# Side-chain replacements in a nanobody against the glycine–tRNA ligase beta subunit

The target is the beta subunit of glycine–tRNA ligase from Gammaproteobacteria, possibly just one domain of it.

Target sequence: MLARRPTRPADFDARMKAVSHFRTLEAASALAAANKRVSNILAKSDETLNERVNAATLKEPEEIALAMQVVVLRDKLEPYFAEGRYQEALVELAELRDVIDAFFEKVMVNVEDKELRINRLSMLEKLRELFLRVADISLLQ

Starting nanobody, numbered sequentially along the chain: EVQLVESGGGVVQPGGSLRLSCVASRIEFGGSMPAWYRQTPGNQRDWLATISGDDHPVYADSVKGRFTVSRDNAKNTVYLQMNSLRPEDTALYYCRDTFGDYWGQGTLVTVSS

A model of the two together, with the target as the first chain:
Amino acid sequence: MLARRPTRPADFDARMKAVSHFRTLEAASALAAANKRVSNILAKSDETLNERVNAATLKEPEEIALAMQVVVLRDKLEPYFAEGRYQEALVELAELRDVIDAFFEKVMVNVEDKELRINRLSMLEKLRELFLRVADISLLQ
Amino acid sequence: EVQLVESGGGVVQPGGSLRLSCVASRIEFGGSMPAWYRQTPGNQRDWLATISGDDHPVYADSVKGRFTVSRDNAKNTVYLQMNSLRPEDTALYYCRDTFGDYWGQGTLVTVSS
Repeated sequence: MLARRPTRPADFDARMKAVSHFRTLEAASALAAANKRVSNILAKSDETLNERVNAATLKEPEEIALAMQVVVLRDKLEPYFAEGRYQEALVELAELRDVIDAFFEKVMVNVEDKELRINRLSMLEKLRELFLRVADISLLQ
Repeated sequence: EVQLVESGGGVVQPGGSLRLSCVASRIEFGGSMPAWYRQTPGNQRDWLATISGDDHPVYADSVKGRFTVSRDNAKNTVYLQMNSLRPEDTALYYCRDTFGDYWGQGTLVTVSS
């Protein structure tokens, strides 16, 4: 599909794409690192996860912020894909980096409380699903 | 069927205050994370605030310090207290059940002289 991009002979167009491509590479790198971390945690678990994150079990501010940002970004990305605004979508998704880092810094996933552990794993599954929705964006690089 | 009904919108002068309410049926906000959004014509809905089961609020930077989200589980209602309103706060305001993808119909807030 990348090879099918229409030819654009204008030199100014090529310069603008180079700047956008650099930002997309930074965003894609951040996303790949976050996805690898989340996927590794999920791969180590045999737990049956909840279909829906239980809001009553979200205790720490950092896990609440992550859960909310995953939902917000899911909604934002839907029209971006419909409108072909892939670079903007990837830049938005990369902004999760700080929220994800804060979550892993302050929140323990593998706690003894099973309900809490499964809820945290279920939220990470939702985050992973969001990353997978944008995998095609990274291939546009 | 889940229904969310917003109310409390209206016309207010800059610097004024409004309190929005959202009442839910067939879902209990006590086990949910309700959120407020707003939308101007031609734009996406922007998230504003949400409140967790432990009543911990989280806000978008654009409204932090001016808006307060709260809830009353006995009335199955979530509130948005909006203070120091500005003309750019003019929008259609929606409440949402975050994880269930249920939206209200919206209530209009107009901030103008």

All structures and binding changes here come from a model's prediction of each variant's interface, not from measurement.

## 1. p.Met33Ala/p.Gly100Met

The consequence of p.Met33Ala/p.Gly100Met for complex formation is a predicted gain. In CDR1, Met33 lies against the target's Ala67 and Met68, whereas alanine only grazes Ala55. In CDR3, Gly100 scarcely reaches the target's Arg52, but methionine rests against it. That arginine also trades its salt bridge with the binder's Asp97 for a hydrogen bond to the Phe99 backbone. The new methionine may outweigh the lost one, though neither replacement is tested alone. This variant becomes the parent.

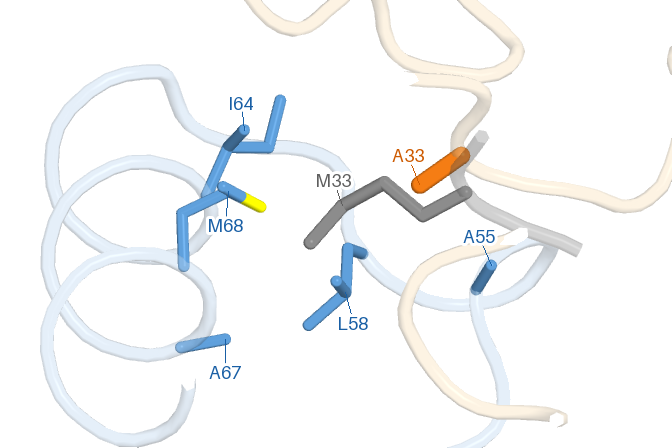
The p.Met33Ala site near target Ala55, Ala67 and Met68, with the old side chain gray, the new one orange and target residues blue. Dashes in these pictures mark polar contacts in a single prediction; only those that persist from model to model count as bonds in the text.

## 2. p.Ser52Ile

With p.Ser52Ile, the binder is predicted to hold the target far less tightly. Ser52 in CDR2 sits against the target's Ile64; isoleucine meets Met68 instead, and the pose shifts. Binder Tyr37 and the Thr98 backbone gain hydrogen bonds to target Asp75 and Arg74, respectively, while the Phe99 backbone lets go of Arg52. The branched side chain probably needs more room than the original pose allows. The parent stays.

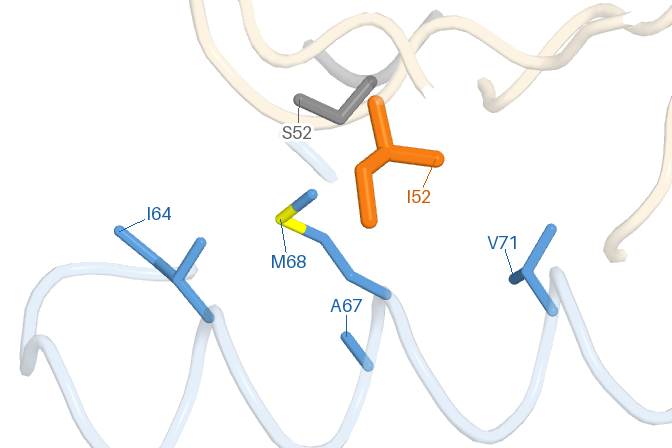
The p.Ser52Ile site near target Ile64 and Met68, with the old binder laid onto the new pose.

## 3. p.Ser32Pro/p.Ala33Gly

In modelled binding, the p.Ser32Pro/p.Ala33Gly variant is severely impaired. Both parent residues only brush the target's Ala55, yet the variant cannot be placed reliably on the target. So little contact does not explain the loss. Proline restricts the backbone and glycine loosens it, so either might reshape CDR1. Neither is kept.

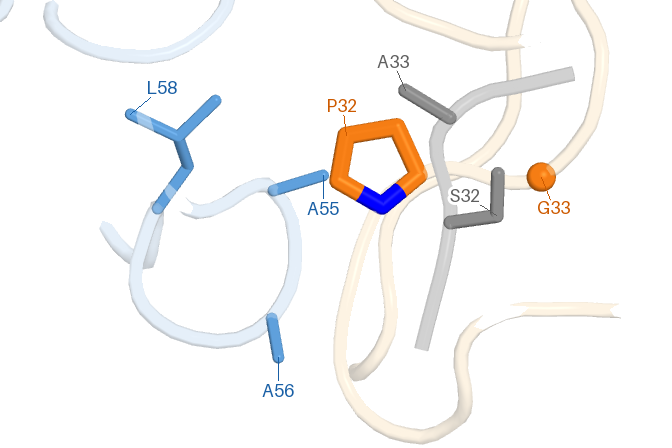
The p.Ser32Pro/p.Ala33Gly sites beside target Ala55, Ala56 and Leu58.

## 4. p.Ser32Thr

Introduced into the parent, p.Ser32Thr sharply weakens predicted binding. Threonine keeps the hydroxyl and adds just a methyl group at a position that hardly meets the target's Ala55, but the docking becomes uncertain. The contacts offer no explanation; perhaps the loop needs a small, unbranched residue here. Ser32 stays.

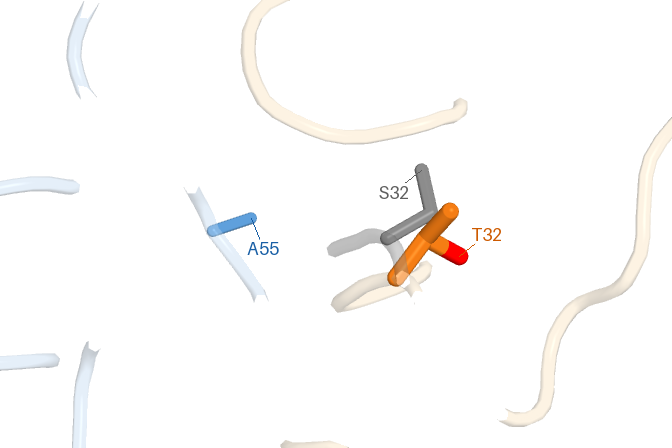
The p.Ser32Thr site next to target Ala55.

## 5. p.Phe99Thr

For p.Phe99Thr, the computed effect on complex formation is a large loss. The Phe99 ring in CDR3 nestles among the target's Val53, Ala55, Leu58, Ala67 and Val71, a hydrophobic patch where loop meets helix. With threonine, no dependable pose emerges. A short, partly polar side chain presumably cannot cover that surface, and the parent keeps its phenylalanine.

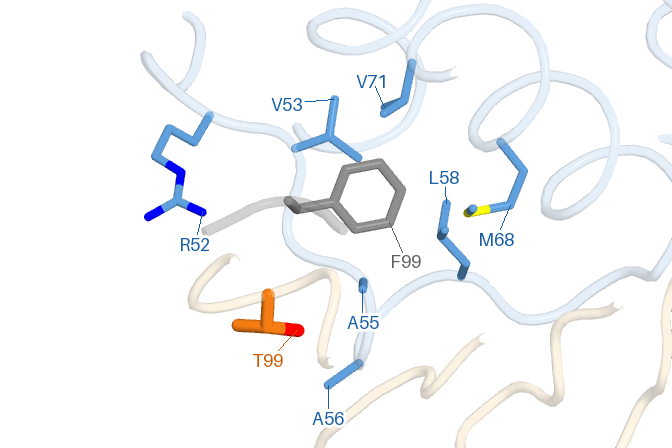
The p.Phe99Thr site among target Val53, Ala55, Leu58 and Val71.

## 6. p.Asp54Val/p.Thr98Ser

With p.Asp54Val/p.Thr98Ser, the binder appears in the model to bind less tightly. Asp54 in CDR2 skims the target's Leu58 and Lys59, while valine, in a shifted pose, lies against Met68. Thr98 gives up its contact with target Val71, and serine hydrogen-bonds to Asp75 and, through its backbone, to Arg74.

Binder Tyr37 also bonds to Asp75, the backbone bond to target Arg52 passes from Phe99 to Met100, and Ser52 leaves target Ile64. The added polar contacts seem not to repay the lost packing, although the two replacements cannot be separated. Both are dropped.

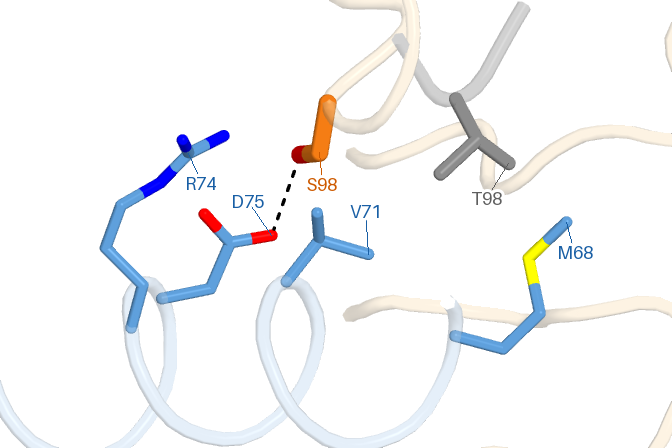
The p.Thr98Ser site with target Val71, Arg74 and Asp75.

## 7. p.Thr98Ile/p.Phe99Val

As for binding, p.Thr98Ile/p.Phe99Val is predicted to be badly impaired. Both parent residues touch the target's Val71, and the variant has no trustworthy placement. Valine is hydrophobic but much shorter than phenylalanine, so it may leave the patch underfilled; isoleucine could contribute too. The parent is retained.

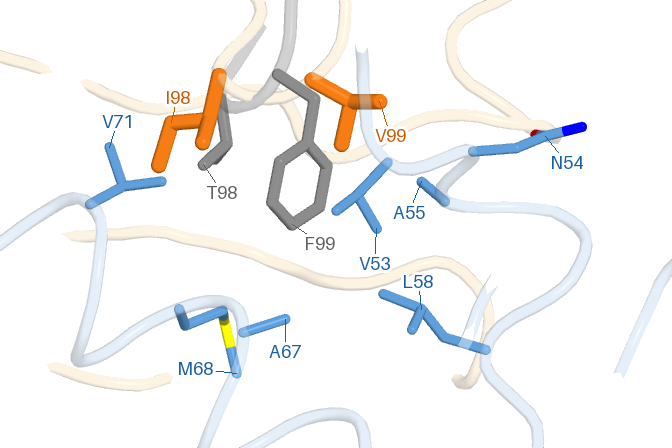
The p.Thr98Ile/p.Phe99Val sites facing target Val53, Leu58, Ala67 and Val71.

## 8. p.Ser32Val/p.Phe99Leu

Swapped into the parent, p.Ser32Val/p.Phe99Leu greatly reduces expected binding, and the model finds no convincing complex. Leucine lacks the broad, flat face that Phe99 presents to the target's hydrophobic patch. However, valine at binder position 32 branches like the threonine of variant 4, so either replacement could be responsible. Neither goes forward.

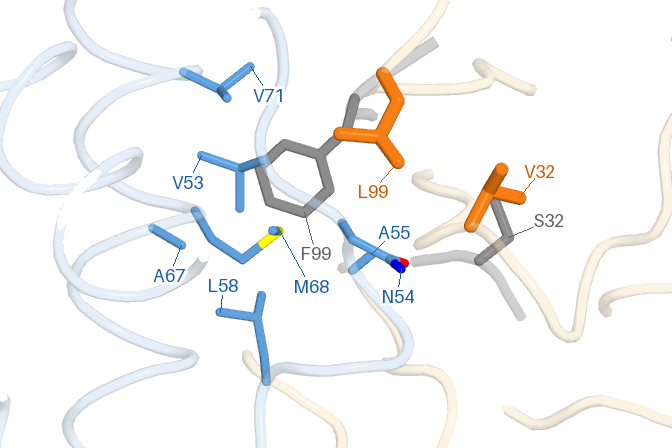
The p.Ser32Val/p.Phe99Leu variant near target Val53, Ala55, Leu58 and Val71.

## 9. p.Asp54Lys/p.Met100Val

The p.Asp54Lys/p.Met100Val pair brings a large predicted loss in complex formation, with no settled pose. Lysine reverses the charge of a binder residue near the target's Lys59, which could introduce repulsion. Valine shortens the side chain that rests against the target's Arg52. Both explanations are plausible and neither is isolated, so the parent simply stands.

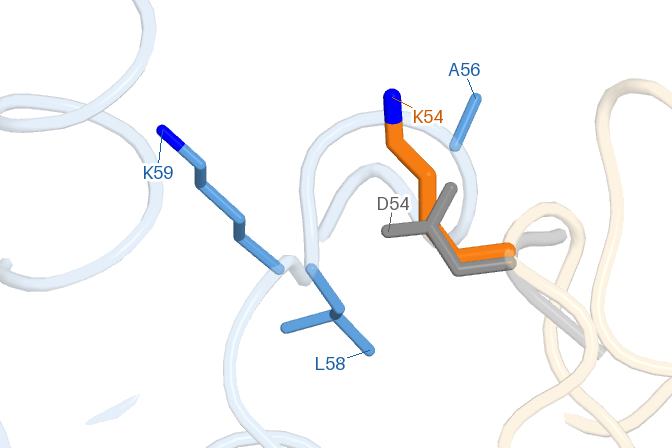
The p.Asp54Lys site near target Ala56, Leu58 and Lys59.

## 10. p.Ser52Phe

With p.Ser52Phe, the binder is expected to bind much less tightly. Replacing the small serine beside the target's Ile64 with an aromatic ring leaves the pose unresolved. Together with variant 2, this suggests that there is little spare room here, however hydrophobic the neighboring target surface. Ser52 remains.

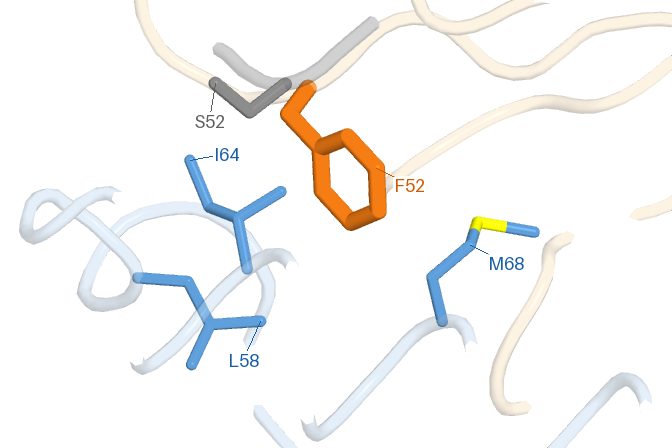
The p.Ser52Phe site with target Leu58, Ile64 and Met68.

## 11. p.Arg96Tyr/p.Phe99Tyr

The predicted binding of p.Arg96Tyr/p.Phe99Tyr is heavily impaired, and its placement is unreliable. In the parent, Arg96 forms a salt bridge with the target's Asp75, despite lying close to the like-charged Arg74. Tyrosine removes both the attraction and the repulsion. At binder position 99 it keeps the ring but brings a hydroxyl to a nonpolar site. Either change could be costly, and both are discarded.

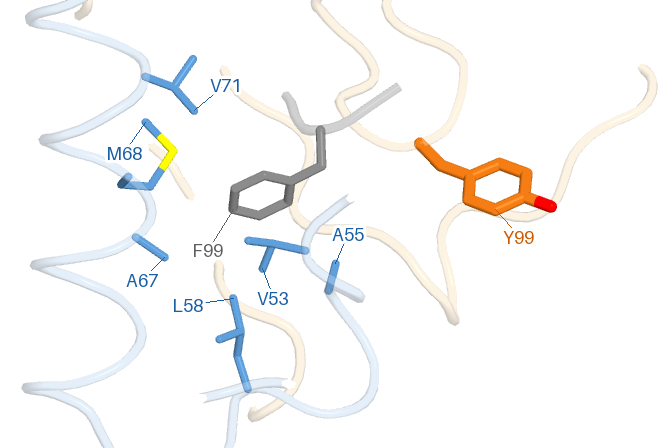
The p.Phe99Tyr site near target Val53, Leu58, Ala67 and Val71, with the variant laid onto the earlier design's pose.

## 12. p.Val58Phe

Placed in the parent, p.Val58Phe strengthens predicted binding. Val58 in CDR2 makes no consistent contact, whereas phenylalanine reaches the target's helical Ile64, Ala65 and Met68. Binder Phe99 now touches Met68 as well, though its backbone bond to Arg52 disappears. The likely benefit is that the larger ring covers hydrophobic surface beyond valine's reach. This variant is the new parent.

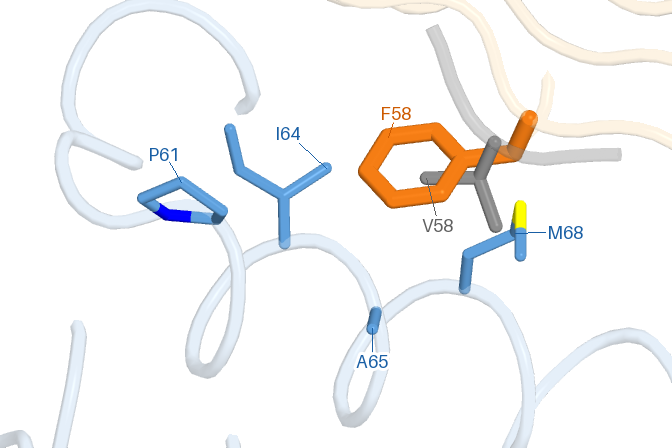
The p.Val58Phe site beside target Pro61, Ile64, Ala65 and Met68.

## 13. p.Phe99Asn

The modelled consequence of p.Phe99Asn for complex formation is a large loss. In this parent, the ring lies among the target's Val53, Ala55, Leu58, Ala67, Met68 and Val71. Asparagine is smaller and polar, a poor match for those side chains, and yields no credible pose. Binder Phe58 apparently cannot compensate, and Phe99 stays.

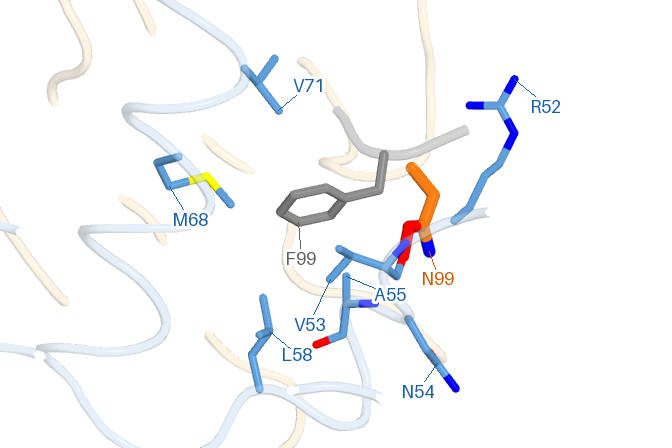
The p.Phe99Asn site among target Val53, Leu58, Met68 and Val71.

## 14. p.Phe99Leu/p.Asp101Glu

With p.Phe99Leu/p.Asp101Glu, the binder is computed to bind far less tightly, and its docking is uncertain. Asp101 has no persistent contact with the target, and glutamate preserves its charge. Suspicion therefore falls on leucine covering the hydrophobic patch less well than the ring, though glutamate is not cleared. The parent is unchanged.

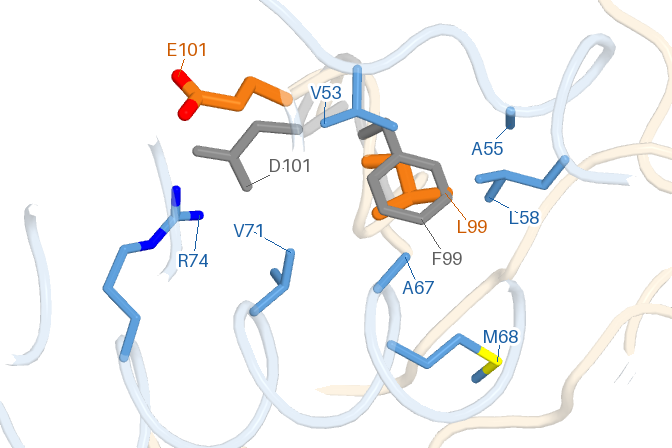
The p.Phe99Leu/p.Asp101Glu sites with target Val53, Leu58, Val71 and Arg74.

## 15. p.Ala33Met/p.Gly53His

In predicted binding, the p.Ala33Met/p.Gly53His variant is improved. Where alanine only grazes the target's Ala55, the restored Met33 lies against Ala55, Ile64 and Met68. Gly53 in CDR2 has no lasting contact, but histidine fits against the target's Ala55, Ala56, Leu58 and Ile64 and hydrogen-bonds to the backbone of Ala55 and Leu58. Its ring can supply both packing and polar partners for exposed main chain.

Elsewhere, binder Tyr37 gains a hydrogen bond to target Asp75 and binder Asp101 a salt bridge with Arg74, while Phe99 loses touch with Met68. The credit cannot be divided between the replacements, but methionine's return cautions against crediting alanine for variant 1. Both enter the parent.

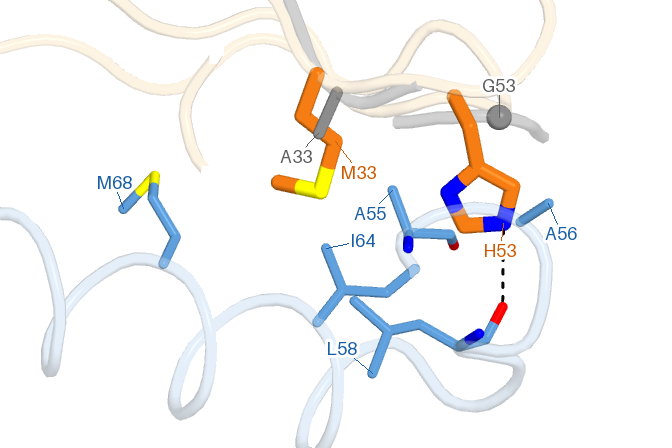
The p.Ala33Met/p.Gly53His sites with target Ala55, Ala56, Leu58, Ile64 and Met68.

## 16. p.Ser52Asn/p.Phe99Thr

Applied to this parent, p.Ser52Asn/p.Phe99Thr strongly impairs modelled binding and leaves no well-defined pose. Ser52 now makes only a glancing contact with the target's Ile64, while Phe99 still covers the hydrophobic patch. Threonine alone causes a large loss in variant 5, so this result says little about asparagine. Neither is adopted.

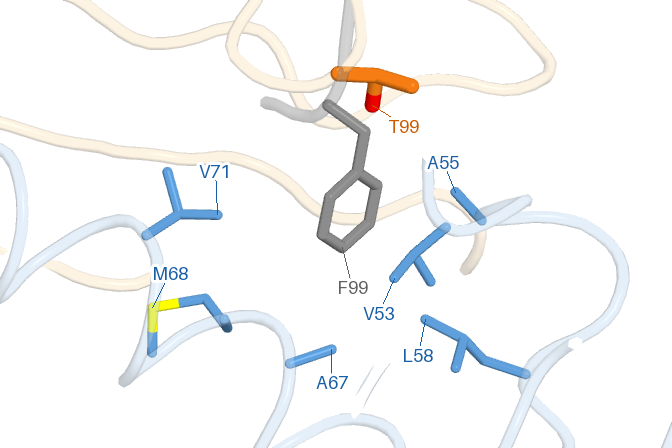
The p.Phe99Thr site with target Val53, Ala55, Leu58, Ala67 and Val71.

## 17. p.Phe99Asn/p.Asp101Ala

For p.Phe99Asn/p.Asp101Ala, the prediction is a large loss in complex formation. Asn99 abandons the hydrophobic patch for the target's Arg52, which Met100 no longer contacts, and Ala101 forfeits the salt bridge with Arg74. Binder Met33 moves from target Ala55 and Ile64 to Leu58 and Ala67, partly covering the vacated surface, and the Thr98 backbone bonds to Arg74. These adjustments seem too little to replace the ring and the charge pair, and the parent holds.

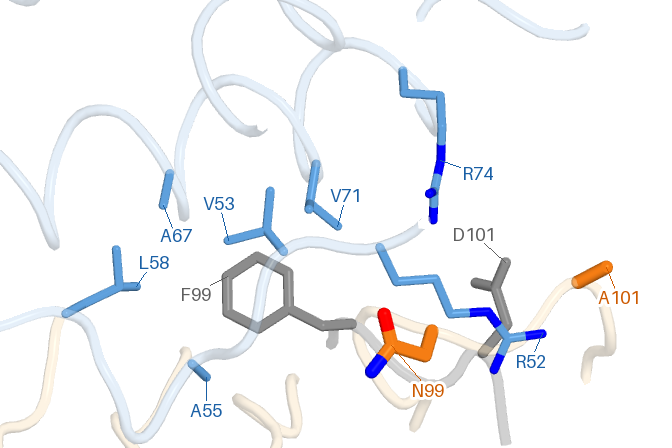
The p.Phe99Asn/p.Asp101Ala sites with target Arg52, Val53, Leu58, Val71 and Arg74.

## The resulting design

The best design is variant 15, which has a confidently modelled interface and is predicted to bind far better than the starting nanobody. With Met33 restored, its net changes are p.Gly53His/p.Val58Phe/p.Gly100Met.

Final sequence: EVQLVESGGGVVQPGGSLRLSCVASRIEFGGSMPAWYRQTPGNQRDWLATISHDDHPFYADSVKGRFTVSRDNAKNTVYLQMNSLRPEDTALYYCRDTFMDYWGQGTLVTVSS

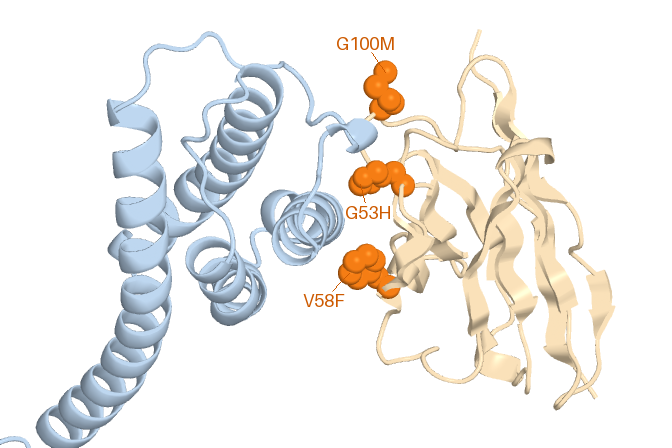
The whole final complex, with the target pale blue, the binder pale orange and side chains that differ from the start as orange spheres.

## What this target wants from a binder

The predictions favor broad hydrophobic coverage, centered on phenylalanine at binder position 99 against the target's Val53, Ala55, Leu58, Ala67 and Val71. Every variant lacking it fares far worse, although only threonine and asparagine are tested alone. A second phenylalanine, at binder position 58, extends coverage to Ile64, Ala65 and Met68. Binder Met33, Trp47 and Thr50 also meet Met68, and Thr98 meets Val71.

Around this core, the models favor His53 pairing with the target's backbone and a long Met100 against target Arg52, each introduced alongside another replacement. The charged edge of the target is met by binder Arg96 and Tyr37 at Asp75, and by Asp101 at Arg74.

The predictions argue against shrinking Phe99 or making it polar, against enlarging the binder's Ser32 or Ser52, and against accepting a shifted pose for the sake of extra hydrogen bonds. They favor keeping the core in place and adding side chains that reach nearby target surface from positions that previously made little or no contact.